# Fitting a nanobody to an acetyltransferase helix

How does a binder grip a helix that mixes flexible, water-loving glutamines with aromatic rings? Polar groups need new partners when they lose their water, while rings need a close nonpolar fit. That is the problem this site on a GNAT family acetyltransferase from Bacillota poses for a nanobody. All structures and outcomes here are computed predictions, not measurements.

Target sequence: MEEMDLQKLTFFTEGNTFTGSKTKDWEKGVMLRYLVRPNKEAGELEAFTWKEDLCFDRAAEKNEAHFPLNEEGLSQVQQWLQGEYAAL

Starting nanobody: EVQLLESGGGEVQPGGSLRLSCAASGFTLSSYVMSWYRQAPGKQREWVSYILDGGYTSYAESVKGRFTISRDNAKNTLYLQMSSLRAEDTAVYYCAKLVETGDFGSLMDPELVWGQGTLVTVKP

In silico complex, binder last:
Amino acid sequence: MEEMDLQKLTFFTEGNTFTGSKTKDWEKGVMLRYLVRPNKEAGELEAFTWKEDLCFDRAAEKNEAHFPLNEEGLSQVQQWLQGEYAAL
Amino acid sequence: EVQLLESGGGEVQPGGSLRLSCAASGFTLSSYVMSWYRQAPGKQREWVSYILDGGYTSYAESVKGRFTISRDNAKNTLYLQMSSLRAEDTAVYYCAKLVETGDFGSLMDPELVWGQGTLVTVKP
């Protein structure tokens, strides 16, 4: 399942990490993988994308953006991921 | 009805500058992810830049440091300031609006509403 389920702010304020992937072109191997995690100490959501078919720890080239750990920041993460996917 | 109208394209010498405009109607531009794409003759359309509703910007590597995306909320207009133009920047440039297609869990299937495009020609 490549679509993300609805995630509430409480998912992240409880310390959970959300990951997923979406393939844009199966034949050419164009895909976006992503990870979103809280950083409670900084009060942020940390979002990452990468295009290698590797897990987060192994991927060498990642894009990263940070947003506030609140409802507005969660909306910004969603928009950022949509922009990153559209940019492929 | 949603409309995006690009303007500002033209012919320019290498090293020159142009500012593209995209006038939006039928929606509040600042409430959406807005983007620029371009399509050179015989090539696939490629992403150039986007701006989020909070002002975060991102650029394709090929244009970083040369292009700047911005918007004027009072005029409901998106801009692309292009400088240090090169022959490979020759393309039809399109303004696009991302349409969110669901809740947070429906990420990765954005639809794009396109303008008609404006031609930029960088002469050799």
């Amino acid at each position: 399942m490549e679509e993300m389920d609805l995630q509430k702010l409480t998912f992240f304020t409880e310390g959970n990490t959300f990951t997923g992937s979406k393939t844009k072109d199966w034949e050419k191997g164009v895909m976006l993988r992503y990870l979103v995690r809280p950083n409670k100490e900084a009060g942020e959501l940390e979002a990452f994308t990468w295009k290698e078919d590797l897990c987060f720890d192994r991927a060498a080239e990642k894009n990263e953006a940070h947003f506030p750990l609140n409802e507005e920041g969660l909306s910004q993460v969603q928009q950022w991921l949509q922009g990153e996917y559209a940019a492929l | 009805e949603v409309q995006l109208l690009e303007s500002g394209g033209g012919e320019v010498q290498p090293g020159g500058s142009l500012r593209l405009s995209c006038a939006a109607s039928g929606f509040t531009l600042s409430s959406y992810v807005m983007s620029w794409y371009r399509q050179a003759p015989g090539k696939q359309r490629e992403w150039v830049s986007y701006i989020l509703d909070g002002g975060y910007t991102s650029y394709a590597e090929s244009v970083k440091g040369r292009f700047t995306i911005s918007r004027d909320n009072a005029k409901n207009t998106l801009y692309l300031q292009m400088s240090s133009l090169r022959a490979e920047d020759t393309a039809v440039y399109y303004c696009a609006k991302l349409v969110e297609t669901g809740d947070f869990g429906s990420l990765m299937d954005p639809e794009l509403v396109w303008g008609q495009g404006t031609l930029v020609t960088v002469k050799p």

Numbering runs sequentially along each chain, without an antibody scheme. Each design is compared with its parent, the best design so far.

## CDR3 and its neighbours along the helix

Problem: The binder's Val33 rests on target Gln79, Leu98 on Gln82, and Phe104 on Met4, Leu74, Val77 and Gln78, while Gly105 grazes Met4. If Val33Tyr, Leu98Phe, Phe104Tyr and Gly105Leu were made, would binding suffer?

Solution: Yes, predicted binding suffers, and the nanobody has no reliable placement. Every substitution adds bulk, so crowding is plausible.

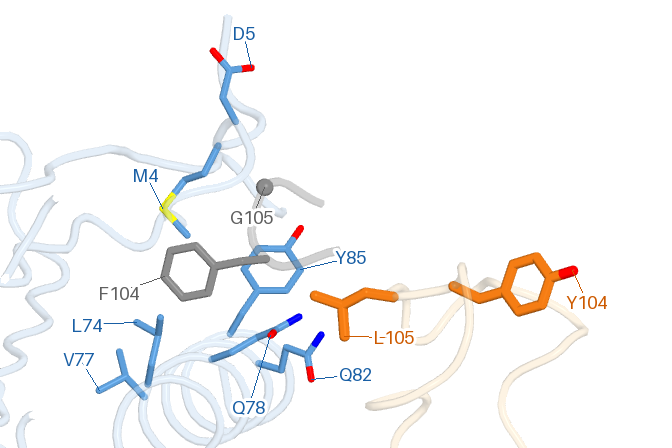
Phe104Tyr and Gly105Leu on the parent's pose near target Met4 and Gln78, with old side chains gray, new ones orange and target residues blue. Throughout, dashed lines are the polar contacts of just the one model drawn; the discussion ignores those that don't recur across predictions.

Problem: Binder Tyr50 hydrogen-bonds to target Trp80 and Glu84, Leu98 meets Gln82, and Asp103's backbone bonds to Gln78. What do Tyr50Arg, Leu98Arg and Asp103Asn do to affinity?

Solution: They lower predicted affinity and leave the docking uncertain. Burying two arginines may be too costly.

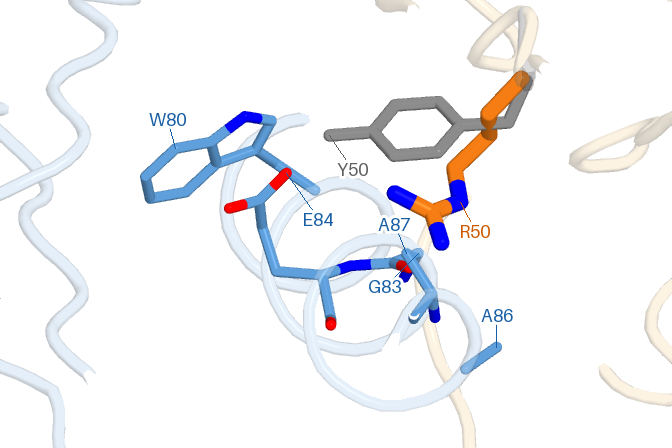
Tyr50Arg on the parent's pose, beside target Trp80 and Glu84.

Problem: Binder Asp53 hydrogen-bonds to target Gln79 and Asp103 to Gln78, while Met108 lies against Lys22, Tyr34, Leu81 and Tyr85. Do Asp53Thr, Asp103Gly and Met108Phe leave affinity intact?

Solution: Predicted affinity actually rises sharply, and this becomes the parent. Thr53 keeps target Gln79 and, along with the binder's Gly54 backbone, gains hydrogen bonds to target Gln76. Phe108 meets target Lys22 and Tyr34, Gly103 lets go, and binder Tyr56 loses its bond to Trp80. Better polar pairing and a rigid ring may both help, but their shares cannot be separated.

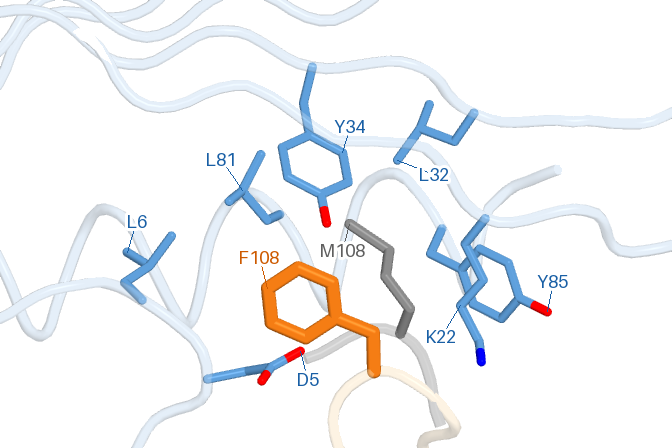
Met108Phe beside target Lys22, Tyr34, Leu81 and Tyr85.

Problem: In this parent, Phe104 has no lasting target contact. If Phe104Tyr were made, would binding suffer?

Solution: No, modelled binding holds steady. Tyrosine only brushes target Met1 and Glu2, so its hydroxyl probably stays in water. The parent keeps phenylalanine.

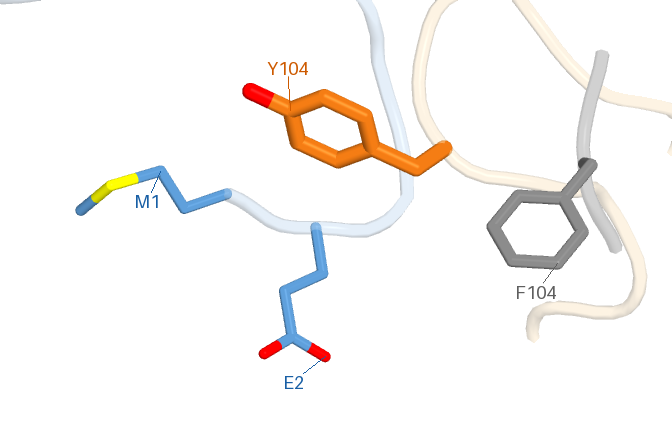
Phe104Tyr near target Met1 and Glu2, with the parent laid onto the new pose.

## The aromatic patch and the Gln82 flank

Problem: Binder Tyr56 covers target Ala65, Phe67 and Trp80. What does Tyr56Glu do to affinity?

Solution: It greatly lowers predicted affinity, and no dependable complex emerges. A carboxylate is likely a poor substitute for a ring on this nonpolar patch.

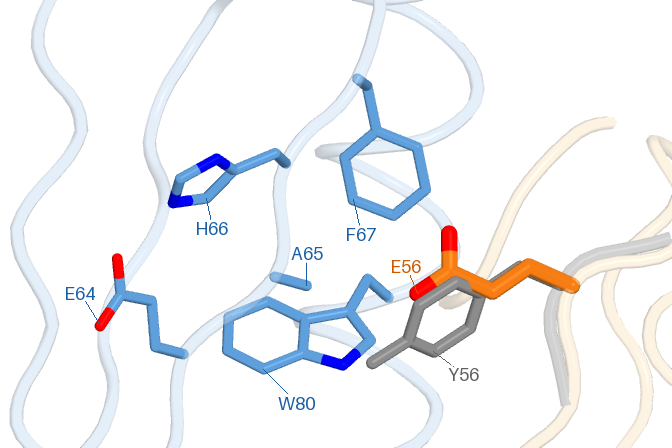
Tyr56Glu on the parent's pose, facing target Ala65, Phe67 and Trp80.

Problem: Binder Glu100 skims target Gln78 and Gln82. Does Glu100Asp leave affinity intact?

Solution: Yes, computed affinity is intact. Aspartate hydrogen-bonds to target Gln82, perhaps merely replacing a bond to water, and is not carried forward.

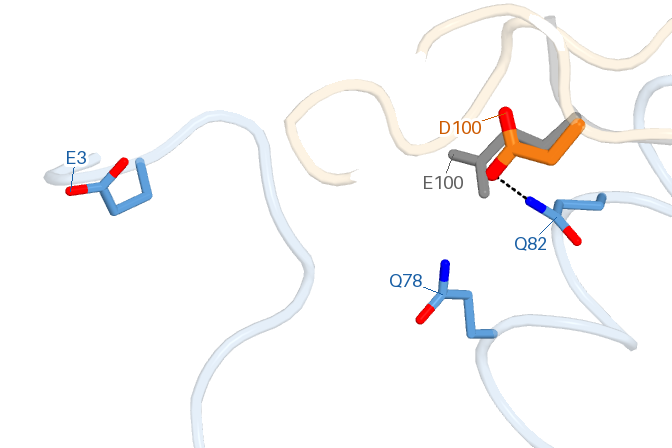
Glu100Asp near target Gln78 and Gln82.

Problem: Binder Ser58 just reaches target Glu84. If Ser58Ala were made, would binding suffer?

Solution: No, it is expected to hold steady. Alanine makes no lasting contact, while binder Leu107 picks up target Met4. The hydroxyl seems dispensable, and the parent stands.

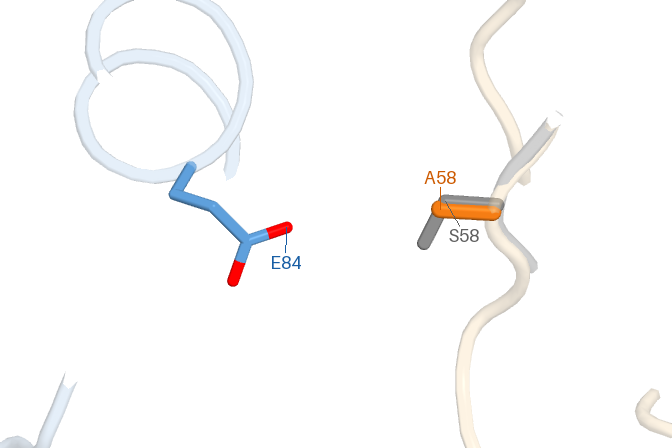
Ser58Ala beside target Glu84.

Problem: Binder Leu98 leans on target Gln82. What does Leu98Gln do to affinity?

Solution: It lowers predicted affinity steeply. Gln98 loses that contact. Although binder Tyr56 regains its bond to target Trp80, Tyr37 loses its bond to Ala86, Thr53 its bond to Gln76, and Tyr50 its packing against Glu84. Leucine may therefore help seat the whole helix.

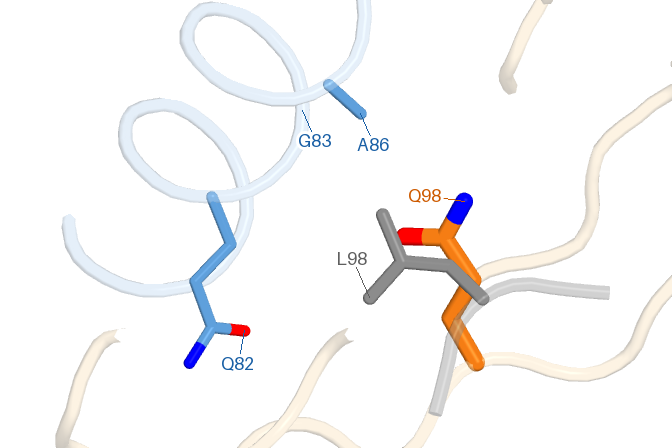
Leu98Gln near target Gln82, Gly83 and Ala86.

## CDR2 around target Gln76

Problem: Binder Thr53 hydrogen-bonds to target Gln76 and Gln79, Gly54's backbone bonds to Gln76, and Phe104 lacks a regular partner. Do Thr53Asn, Gly54Ala and Phe104Val leave affinity intact?

Solution: No, predicted affinity plunges, and the binding geometry becomes uncertain. Disturbing the CDR2 hydrogen bonds is a likely cause, though no substitution is isolated.

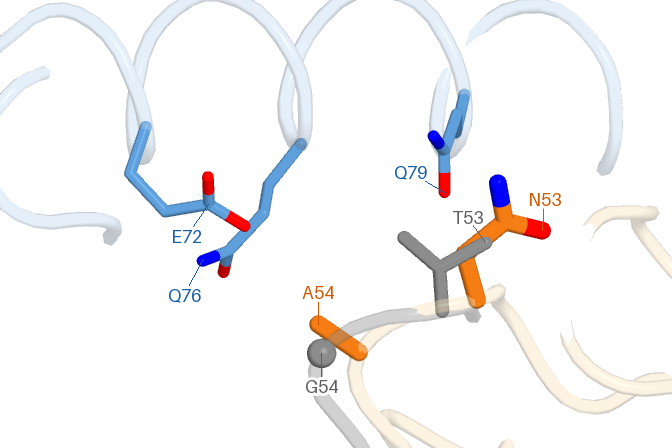
Thr53Asn and Gly54Ala near target Gln76 and Gln79.

Problem: Binder Tyr50 contacts target Trp80, Gly83 and Glu84, Tyr56 covers the aromatic patch, and Asp109 grazes Lys22 and Tyr85. If Tyr50Arg, Tyr56Trp and Asp109Gln were made, would binding suffer?

Solution: Yes, modelled binding suffers. Arg50 forms a salt bridge with target Glu84 and bonds to Gly83's backbone, Trp56 lies on target Phe67, Pro68 and Gln76, and Gln109 stays peripheral. Neither Arg50 nor Trp56 holds target Trp80, a loss that may outweigh the new contacts.

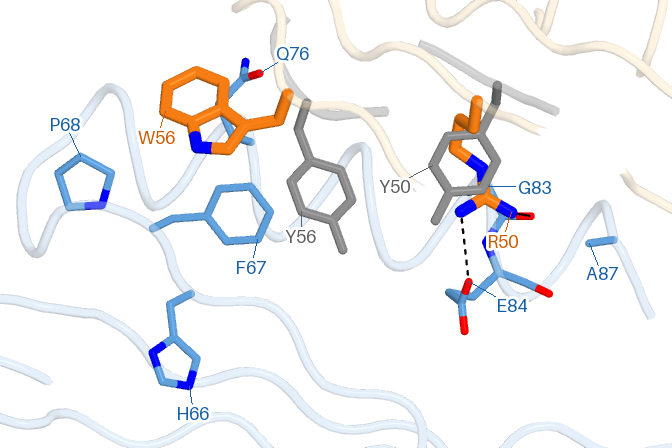
Tyr50Arg and Tyr56Trp with target Phe67, Pro68, Gly83 and Glu84.

Problem: Binder Gly54 meets target Gln76 through its backbone. What does Gly54Arg do to affinity?

Solution: It leaves predicted affinity about the same, so glycine stays. Arginine keeps the backbone bond and adds a salt bridge to target Glu72, which may only repay the cost of ordering a long side chain.

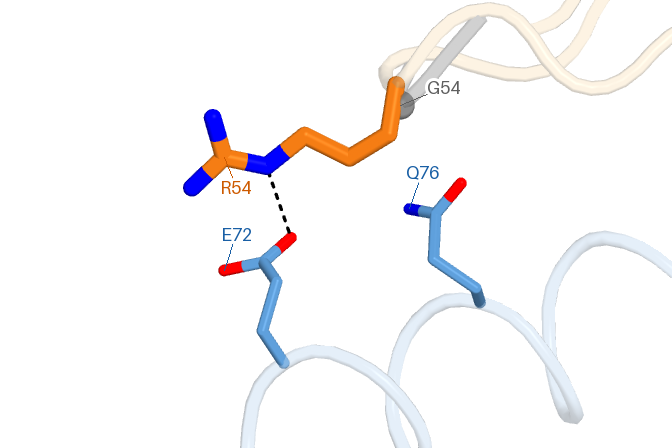
Gly54Arg beside target Glu72 and Gln76.

Problem: Starting from that same backbone bond to target Gln76, does Gly54Ser leave affinity intact?

Solution: No, computed affinity drops. Serine retains the bond and adds another to Gln76, so the contacts do not explain the loss. Size alone cannot either, since arginine fits.

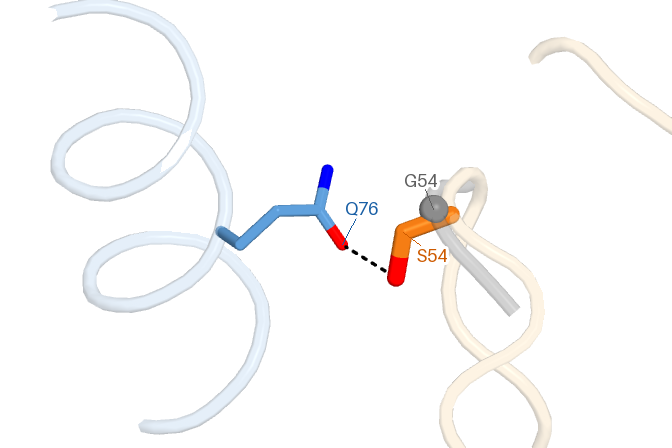
Gly54Ser beside target Gln76.

## The CDR3 loop and the helix face

Problem: Binder Glu100 lies at the fringe of target Gln78 and Gln82. If Glu100Pro were made, would binding suffer?

Solution: No, predicted binding actually improves, and Pro100 joins the parent. Proline hardly reaches target Gln82, but binder Asp109 gains a salt bridge with target Lys22. Its ring restricts the backbone and may hold CDR3 in a useful shape.

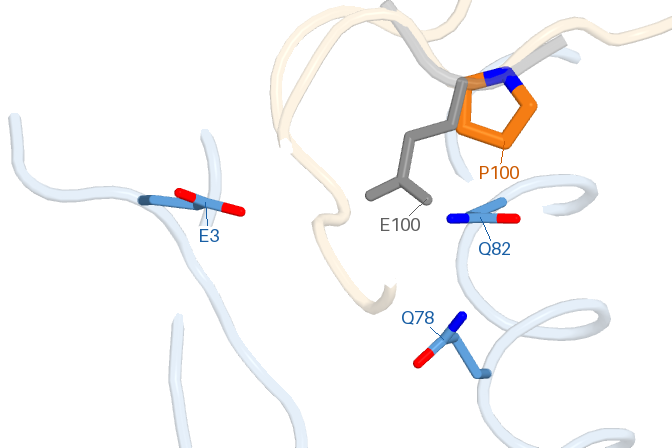
Glu100Pro near target Gln78 and Gln82.

Problem: Binder Tyr50 hydrogen-bonds to target Trp80 and Glu84, and Ser106's backbone to Gln82. Binder Gly105 skims target Asp5, Leu6 and Gln78, and Pro110 rests on Tyr85. What do Tyr50Phe, Gly105Lys, Ser106Gly and Pro110Val do to affinity?

Solution: They raise predicted affinity, and all four are carried forward. Phe50 still covers target Trp80 and Gly83, while Lys105 and Gly106 brush target Asp5. Binder Val110 and Phe108 now press on target Gln82. That packing may offset the lost hydrogen bonds, along with the loss of Asp109's salt bridge and Leu107's contact with target Leu81, but the credit belongs to the group.

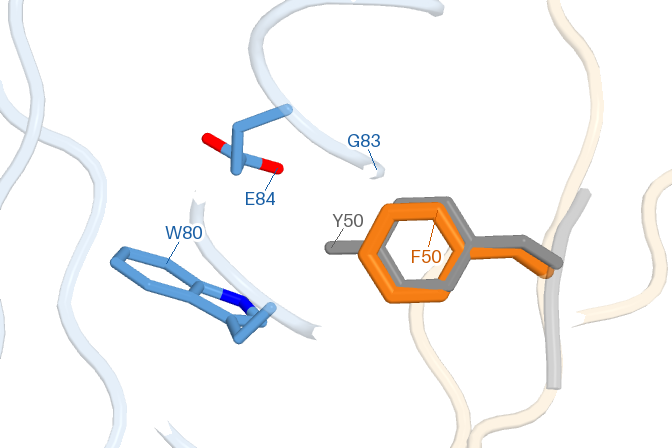
Tyr50Phe against target Trp80, Gly83 and Glu84.

Problem: Binder Phe108 now nestles among target Glu3, Lys22, Leu32, Tyr34, Leu81, Gln82 and Tyr85. Binder Val33 touches target Gln79, and Asp109 sits near the like-charged Glu3. Do Val33Pro, Phe108Tyr and Asp109Asn leave affinity intact?

Solution: No, modelled affinity falls sharply. Pro33 keeps target Gln79 and Asn109 bonds to target Lys22, but Tyr108 only grazes that lysine, and binder Leu107 loses its backbone bond to Gln82. The pocket may not accommodate a hydroxyl, though the other substitutions could contribute.

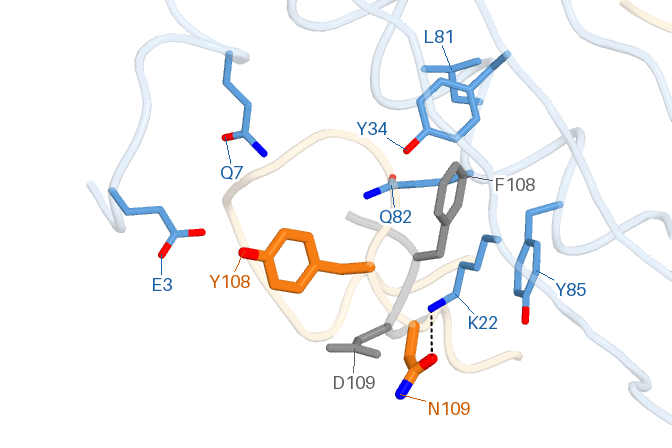
Phe108Tyr and Asp109Asn near target Glu3, Lys22, Tyr34 and Tyr85.

Problem: Binder Phe50, Leu52 and Tyr56 surround target Trp80, and Phe108 fills its pocket. If Phe50Leu, Leu52Phe, Tyr56Ser and Phe108Arg were made, would binding suffer?

Solution: Yes, predicted binding suffers badly, and the nanobody shifts. Leu50 still touches target Trp80, but Phe52 does not, Ser56 bonds to target Gln76, and Arg108 leaves the pocket. Losing aromatic packing in two places probably unseats the binder.

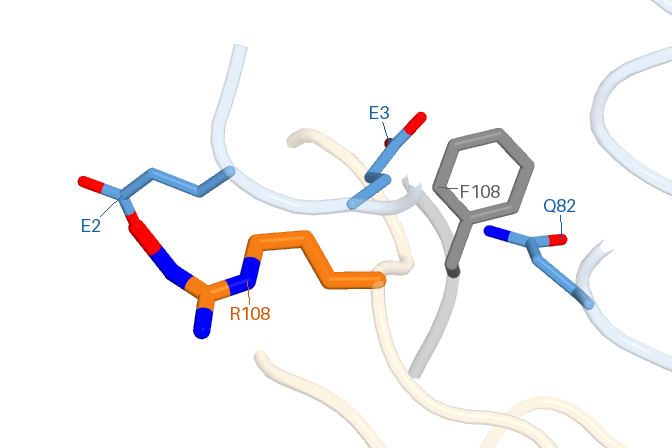
Phe108Arg near target Glu2, Glu3 and Gln82, with the parent laid onto the new pose.

Problem: Binder Ser31 has no regular partner, Phe50 covers target Trp80 and Gly83, Leu98 meets Gln82, and Gly106 skims Glu3 and Asp5. What do Ser31Asn, Phe50Tyr, Leu98Tyr and Gly106Ser do to affinity?

Solution: They lower expected affinity. Asn31 stays free, Tyr50 bonds again to target Trp80 and Glu84, and Ser106's backbone bonds to target Asp5. Tyr98 trades target Gln82 for Gly83 and Ala86, a plausible cause that this design does not isolate.

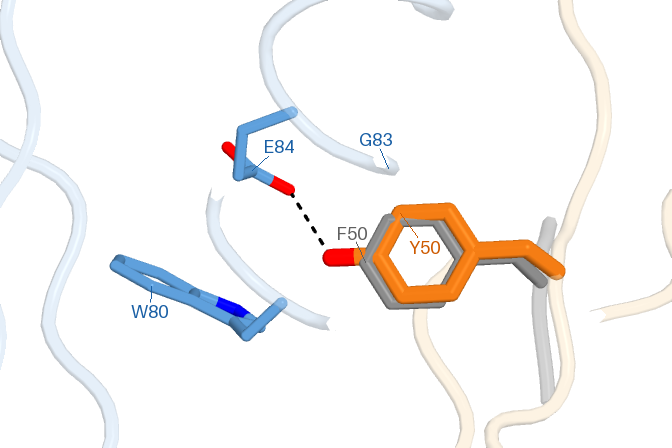
Phe50Tyr beside target Trp80, Gly83 and Glu84.

## The whole interface

The best design, predicted to bind far better than the start, carries Tyr50Phe, Asp53Thr, Glu100Pro, Asp103Gly, Gly105Lys, Ser106Gly, Met108Phe and Pro110Val.

Its sequence: EVQLLESGGGEVQPGGSLRLSCAASGFTLSSYVMSWYRQAPGKQREWVSFILTGGYTSYAESVKGRFTISRDNAKNTLYLQMSSLRAEDTAVYYCAKLVPTGGFKGLFDVELVWGQGTLVTVKP

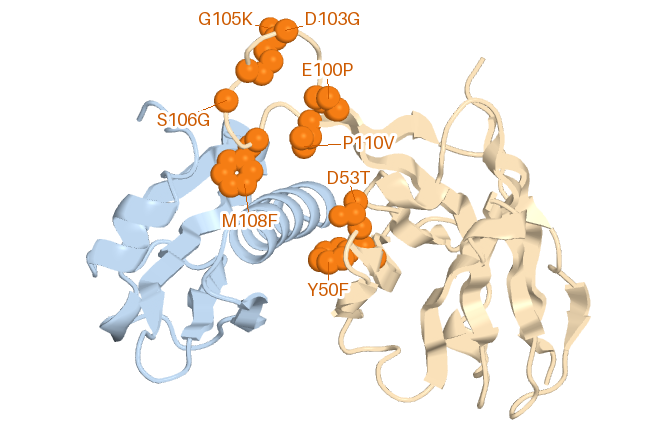
The final complex, with the target pale blue, the binder pale orange and side chains that differ from the start as orange spheres.

The predictions favor nonpolar anchors edged by hydrogen bonds. On the binder, that means Phe50, Leu52 and Tyr56 around target Trp80, leucine at 98 against target Gln82, and phenylalanine at 108 in the pocket by target Tyr34 and Tyr85. Binder Thr53 and the backbone at 54 pair with the helix's glutamines, framework Tyr37 and Trp47 hold its end, and proline at 100 appears to shape CDR3.

They argue against glutamate at binder position 56, glutamine at 98 and serine at 54. Less directly, they disfavor arginine at 50, larger residues at 98 and polar groups at 108. An extra hydrogen bond or salt bridge at the rim does not reliably improve predicted binding, so the packing is the first thing to preserve.